# Shaping a minibinder for an Arabidopsis acyl carrier protein

On mitochondrial acyl carrier protein 1 from Arabidopsis thaliana, a largely helical patch of leucine, valine and methionine lies among acidic side chains. This is the surface our 89-residue minibinder covers.

Target sequence: SSHDDHLSREAVVDRVLDVVKSFPKVDPSKVTPEVHFQNDLGLDSLDTVEIVMAIEEEFKLEIPDKEADKIDSCSLAIEYVYNHPMSS

Starting binder: MSRRELREERRRRLREIFERAREVFSDEELDAILDRLDAMEEEEAIREMERILREEGLLEGVPEEEVYLQSRNLIQLLKGYRKERRAAQ

The two are predicted to dock like this:
């Protein structure tokens, strides 16, 4: 209800990138705000599920399966988190 | 312990639960479990997954405050595993 409840886009970007870089299979030098999990980082579907779960934990969100299935890149993860007002 | 370190520790425990579940249950059994859970409300499905995991001894070493989260996370991970297997067919 106050300024403390609203994350800046820059803060969301930084935290999403940090989550993705934390994965052992991920080359951190390839992680950009636009990176595609499968096409650019060579990750499989299981890896992608793990990344989305890690994003949920970082921001204290529960992403519905239908929405989580669409998140195949950092840009889509950033958009989902930024547009979810209760994220923290 | 930092928020990142706690997250990484929980992820390591989840991976262990996942691998042990794959040793206990066949792929067909895992799919049947998921089909049954899909027919339940979310909280009920999570409690049922917890019951399944406890019956098989798969929550040993998991802090009690983590059990709900890990049960939910395992459901999601198993759905991803099903999706990966079906994409390979």
């Amino acid at each position: 209800s106050s300024h403390d409840d609203h994350l800046s886009r820059e803060a969301v970007v930084d935290r999403v990138l940090d989550v993705v870089k934390s994965f052992p299979k991920v080359d951190p030098s390839k992680v950009t705000p636009e990176v595609h999990f499968q096409n650019d980082l060579g990750l499989d579907s299981l890896d992608t599920v793990e990344i989305v779960m890690a994003i949920e934990e970082e921001f204290k969100l529960e992403i519905p399966d239908k929405e989580a299935d669409k998140i195949d890149s950092c840009s889509l993860a950033i958009e989902y988190v930024y547009n979810h007002p209760m994220s923290s | 312990m930092s928020r990142r370190e706690l997250r990484e520790e929980r992820r390591r425990r989840l991976r262990e639960i996942f691998e042990r579940a794959r040793e206990v249950f066949s792929d067909e059994e895992l799919d049947a479990i998921l089909d049954r859970l899909d027919a339940m409300e979310e909280e009920e499905a999570i409690r049922e997954m917890e019951r399944i995991l406890r019956e098989e001894g798969l929550l040993e070493g998991v802090p009690e405050e983590e059990v709900y989260l890990q049960s939910r996370n395992l459901i999601q991970l198993l759905k991803g595993y099903r999706k990966e297997r079906r994409a390979a067919q």

Nothing here has been assayed: the structures and all effects on binding are a model's predictions. Each mutant is built on, and compared with, the best design so far, called the baseline.

## N73I, Q76R and L77D

Together, N73I, Q76R and L77D in binder helix 4 are predicted to be severely damaging. Originally, Asn73 rests on target Met53, Gln76 grazes the surface, and Leu77 meets target Leu46 and Val49. The mutant cannot be placed reliably. A charge facing those nonpolar residues is a plausible cause, but the three effects cannot be separated.

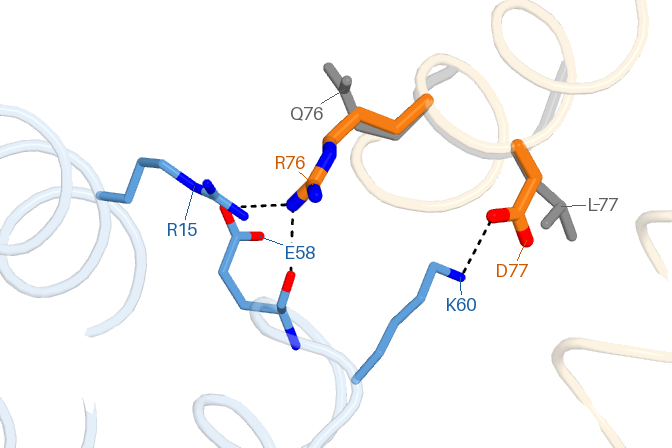
Q76R and L77D, with the old binder overlaid on the new pose: old side chains gray, new ones orange, and target Arg15, Glu58 and Lys60 blue. Dashes in these pictures mark polar contacts in a single prediction; only those that persist from model to model count as bonds in the text.

## R7K

R7K, in helix 1, is predicted to be probably harmful. Lysine keeps arginine's salt bridge to target Glu58 but loses contact with Ala54, and binder Arg15 loses its bridge to target Glu50. Charge alone may not replace arginine's shape.

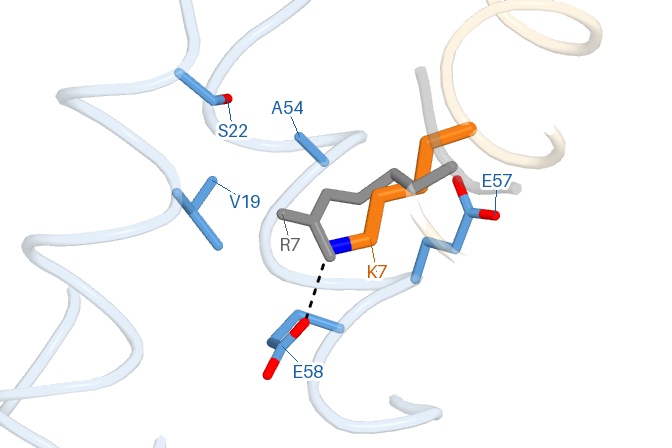
R7K beside target Ala54, Glu57 and Glu58.

## N73R

N73R, in helix 4, is predicted to boost binding. Asparagine simply lies against target Met53. Arginine keeps that contact, hydrogen-bonds to the Met53 backbone and forms salt bridges with target Glu56 and Glu57. Its long stem and charged tip seem well suited to a hydrophobic patch with an acidic border. This becomes the baseline.

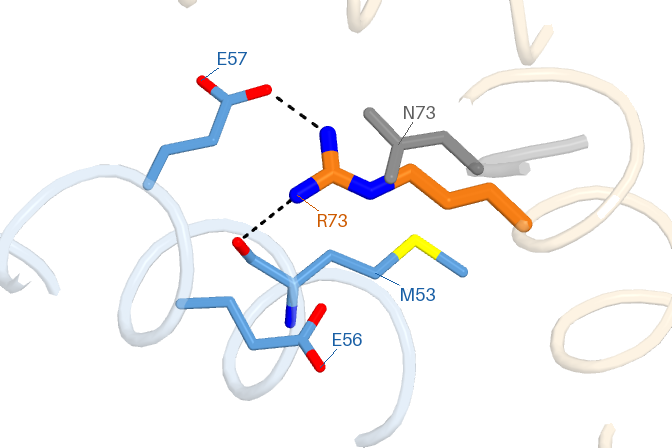
N73R with target Met53, Glu56 and Glu57.

## R72M

Next door, R72M is predicted to diminish binding sharply. Arg72 pairs with target Glu56, leans on Glu62 and hydrogen-bonds to the Ile63 backbone. Methionine only brushes Glu56, so the lost polar contacts likely matter. Arginine stays.

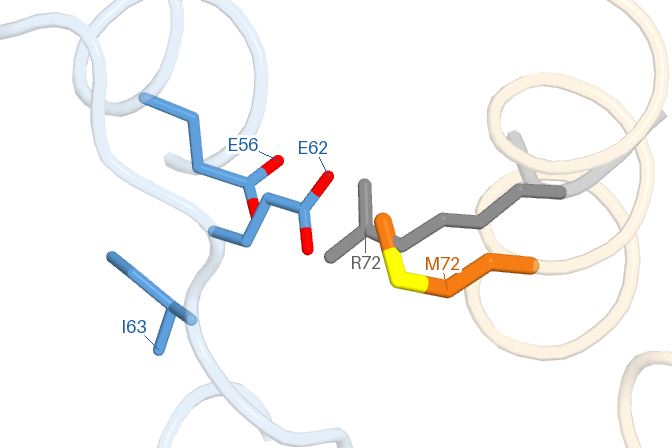
R72M with target Glu56, Glu62 and Ile63.

## Y81I

The helix 4 mutant Y81I is predicted to bind worse. Both side chains touch target Leu46, so the cause may be indirect: binder Leu14 leaves target Met53, and binder Glu84 loses a hydrogen bond to the backbone of target Ser45.

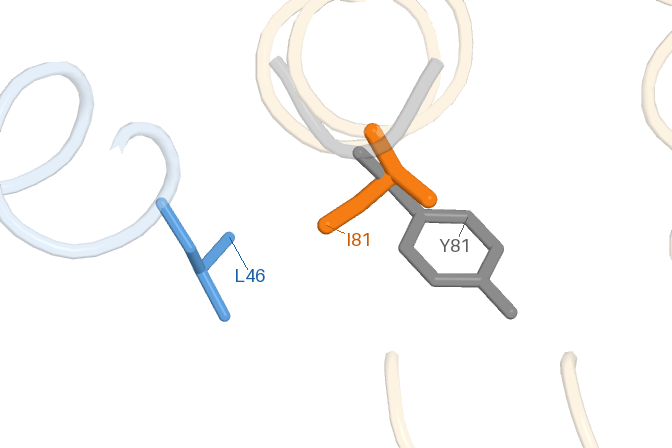
Y81I next to target Leu46.

## R73Y

Back at position 73, R73Y is predicted to be harmful. Tyrosine still covers target Met53 and hydrogen-bonds to Glu56, but a neutral ring cannot form arginine's salt bridges. That suggests the positive charge contributes here.

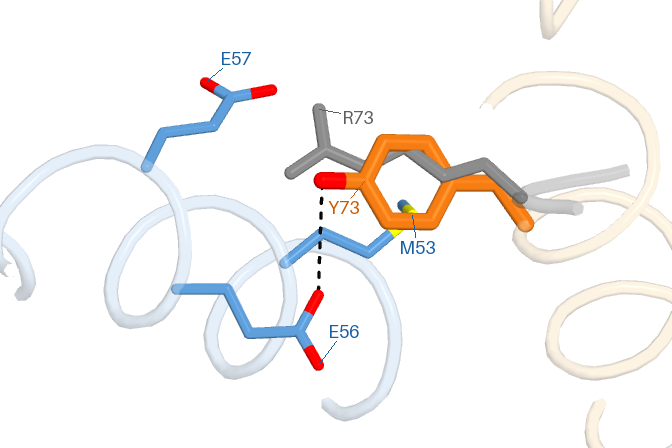
R73Y with target Met53, Glu56 and Glu57.

## R15M, R73N and Q76M

Combining R15M in helix 1 with R73N and Q76M in helix 4 is predicted to be tolerated, with little net change. Binder Met15 touches target Glu50 where arginine made a salt bridge, and Asn73 gives up the bridges to target Glu56 and Glu57. Met76 trades a hydrogen bond with target Asp65 for packing against Met53.

Since arginine outperforms asparagine at 73 in the single mutant, the other changes may compensate for its loss. The baseline is unchanged.

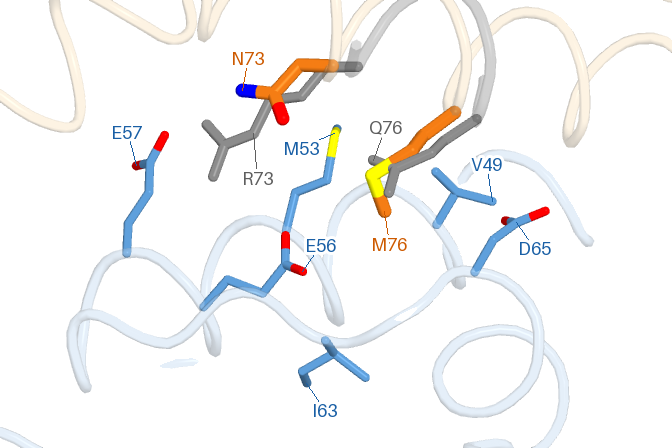
R73N and Q76M near target Met53, Glu56, Glu57 and Asp65.

## R12E, A45K and Q76W

With R12E, A45K and Q76W, the design is predicted to bind far better. Position 12, in helix 1, has no lasting target contact before or after. In helix 3, Lys45 makes a salt bridge to target Asp65, which alanine does not reach. In helix 4, Trp76 replaces glutamine's hydrogen bond to Asp65 with broad packing across target Val49, Val52, Met53, Glu56, Ile63, Asp65 and Ala68.

The large indole ring plausibly covers hydrophobic surface that glutamine leaves unused, although this mutant cannot apportion the credit. All three mutations enter the baseline.

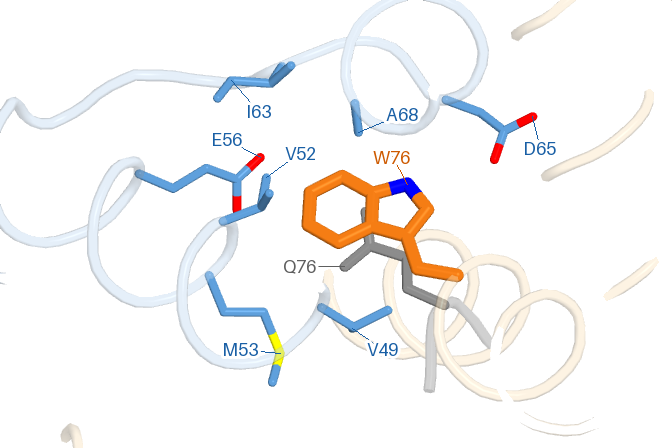
Q76W among target Val49, Val52, Met53, Glu56, Ile63, Asp65 and Ala68.

## K45A, W76L and L78V

The trio K45A, W76L and L78V is predicted to be highly damaging. Ala45 loses the bridge to target Asp65, and Leu76 touches only Asp65 out of tryptophan's wide footprint. Position 78, also in helix 4, holds no steady contact either way. The losses at 45 and 76 are the likely cause, though valine may also suit the helix less well.

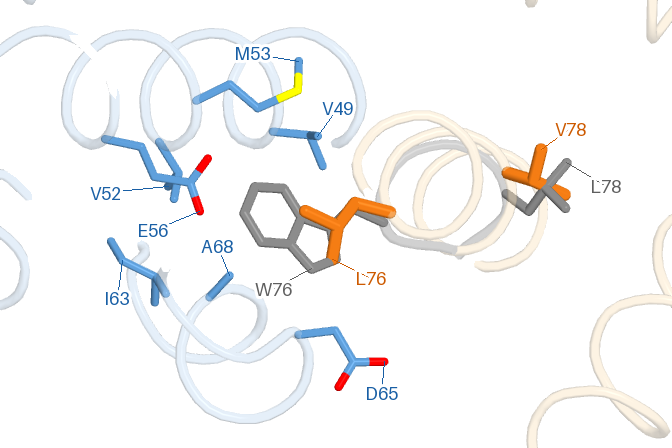
W76L and L78V with target residues including Val49, Met53 and Asp65.

## L69K

L69K, in helix 4, is predicted to diminish binding. Leucine only skims target Glu56, and lysine finds no stable partner despite the nearby acid. Binder Arg72 loses its hydrogen bond to the target's Ile63 backbone, but the contacts offer no clear explanation.

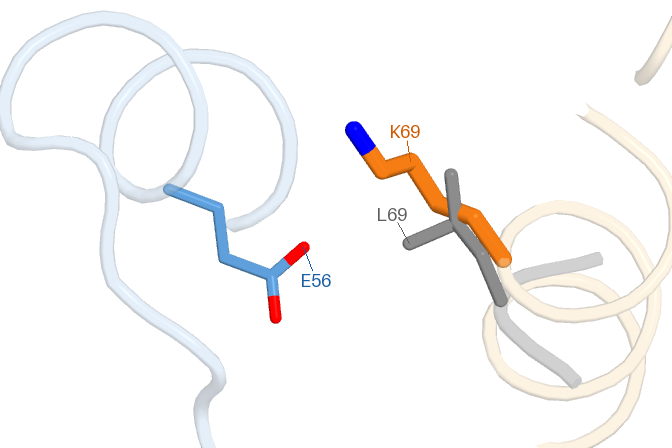
L69K near target Glu56.

## K79H

Further along helix 4, K79H is predicted to be damaging. Lysine's salt bridge to target Asp65 disappears, and binder Trp76 loses some packing. Histidine, shorter and mostly neutral, apparently cannot stand in.

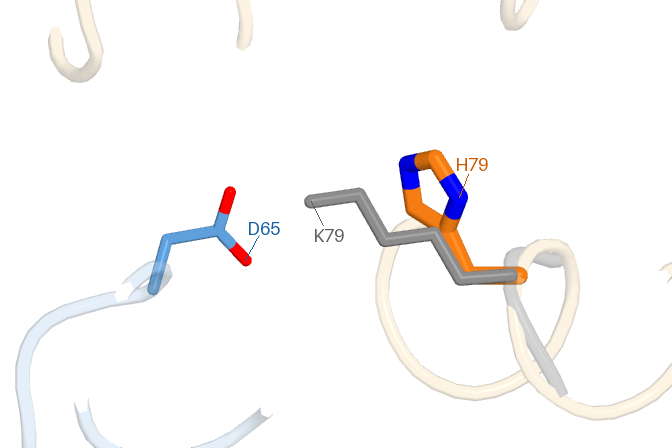
K79H with target Asp65.

## K45H

The same swap in helix 3, K45H, is predicted to bind worse. Histidine hydrogen-bonds to target Asp65 where lysine offered packing and a salt bridge. This single mutation supports a role for Lys45 itself, probably through its charge.

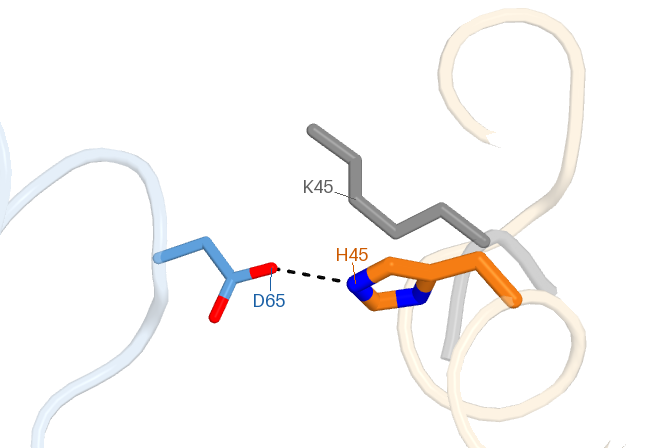
K45H beside target Asp65.

## R3Y

R3Y, early in helix 1, is predicted to be harmless but no improvement. It removes a positive charge near target Lys60 and adds a hydrogen bond to the backbone of target Glu57. Both look favorable, so the contacts leave the flat result unexplained. Arg3 stays.

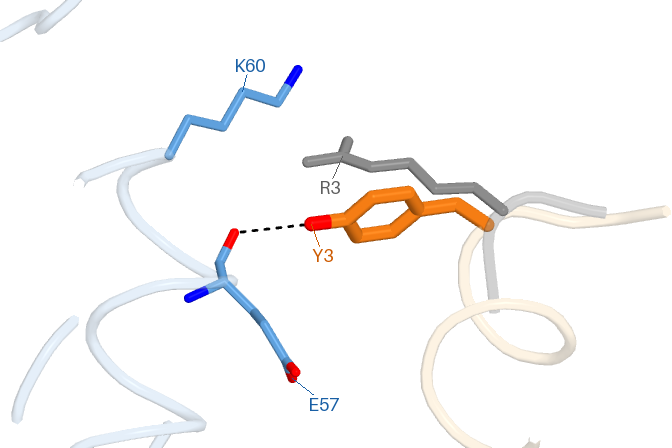
R3Y with target Glu57 and Lys60.

## R72I

R72I is predicted to be tolerated, leaving binding about level. Isoleucine gives up the bridge to target Glu56 and the hydrogen bond to Ile63, and only grazes Ile63 and Asp65.

The contrast with R72M is striking. The newer baseline, with Lys45 and Trp76, may depend less on Arg72, but the replacement also differs, so the reason is uncertain. The mutation is not kept.

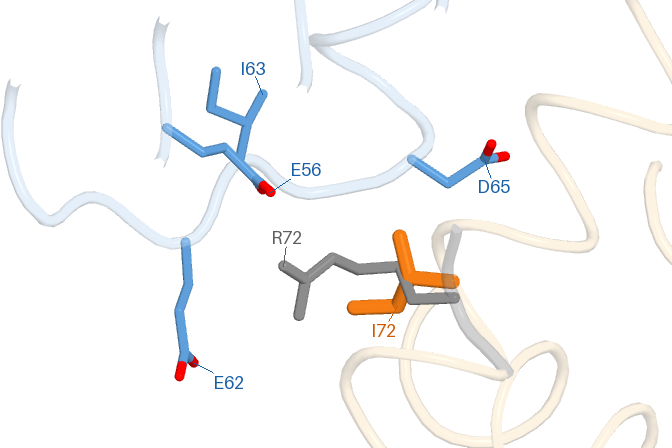
R72I with target Glu56, Glu62, Ile63 and Asp65.

## G80A

G80A, in helix 4, is predicted to be slightly helpful. Glycine scarcely reaches target Ser45 and Leu46, whereas alanine sits against both. The added methyl probably fills a small gap and may steady the helix too. It joins the baseline.

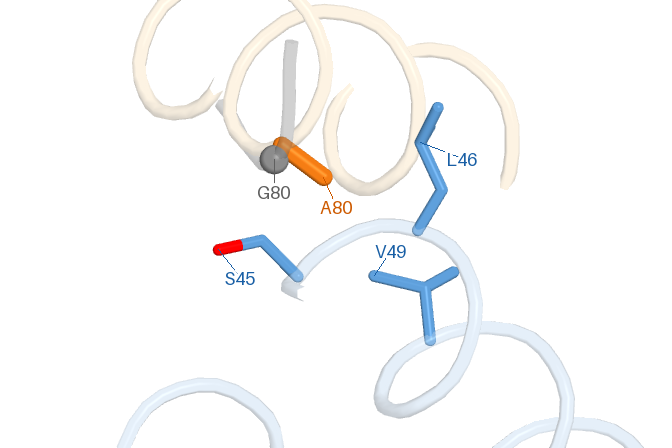
G80A with target Ser45, Leu46 and Val49.

## E41D

In a binder loop, E41D is predicted to be neutral. Neither acid engages the target consistently, which may be why shortening it matters little. Glu41 is retained.

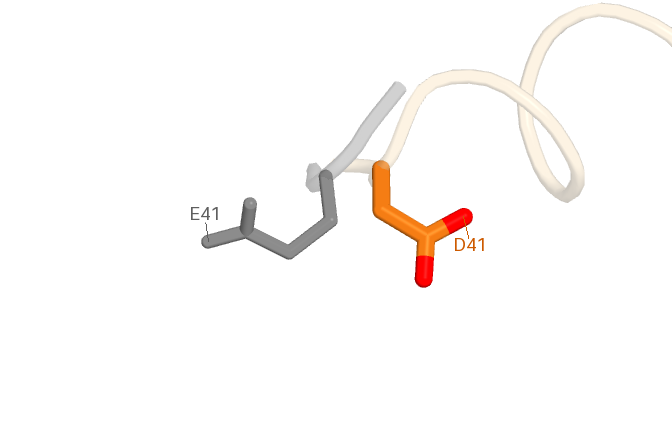
E41D, with no target residue close enough to draw.

## V62I

Another loop mutation, V62I, is predicted to be harmless, with no real gain. Neither valine nor the larger isoleucine keeps in contact with the target, and the change is not carried forward.

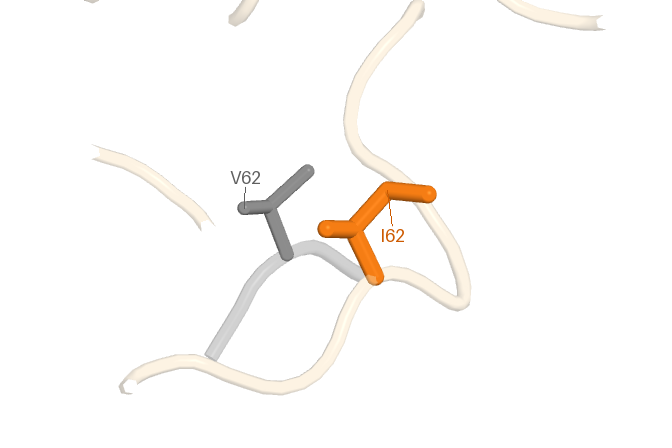
V62I, with no target residue within drawing range.

## The resulting design

The best design carries R12E, A45K, N73R, Q76W and G80A. Its interface is modelled with confidence, and it is predicted to bind far better than the starting binder.

Final sequence: MSRRELREERRERLREIFERAREVFSDEELDAILDRLDAMEEEEKIREMERILREEGLLEGVPEEEVYLQSRRLIWLLKAYRKERRAAQ

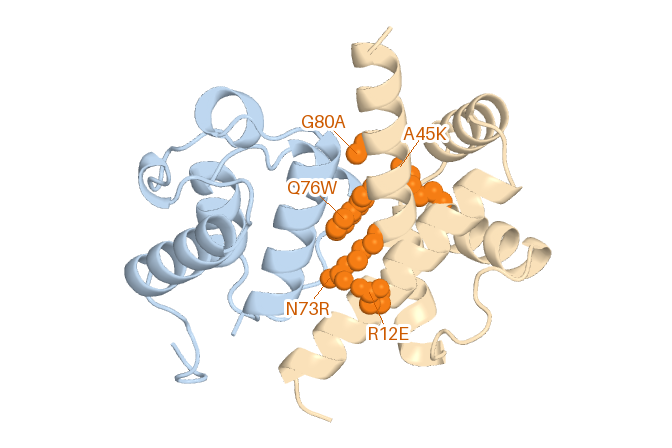
The final complex, with the target pale blue, the binder pale orange and side chains that differ from the start as orange spheres.

## What this target wants

The predictions favor a helix laid across the target's hydrophobic patch. At its center is a large aromatic, binder Trp76, over target Val49, Val52, Met53 and Ile63, although position 76 is only ever mutated alongside others. Nonpolar Leu77 and small Ala80 extend the binder's packing, while Leu14 and Phe18 from helix 1 meet target Met53 and Leu46.

Around that patch, the predictions favor long, positive side chains with definite partners: binder Arg73 for target Glu56 and Glu57, and binder Lys45 and Lys79 for target Asp65. Arginine is also the safer choice at binder position 72, and probably at 7, as is tyrosine at 81.

They disfavor histidine in place of those lysines, neutral asparagine or tyrosine at 73, and an unpartnered lysine at 69. The combined mutants also caution against shrinking Trp76 or putting a charge at 77, where the binder faces the target's nonpolar surface.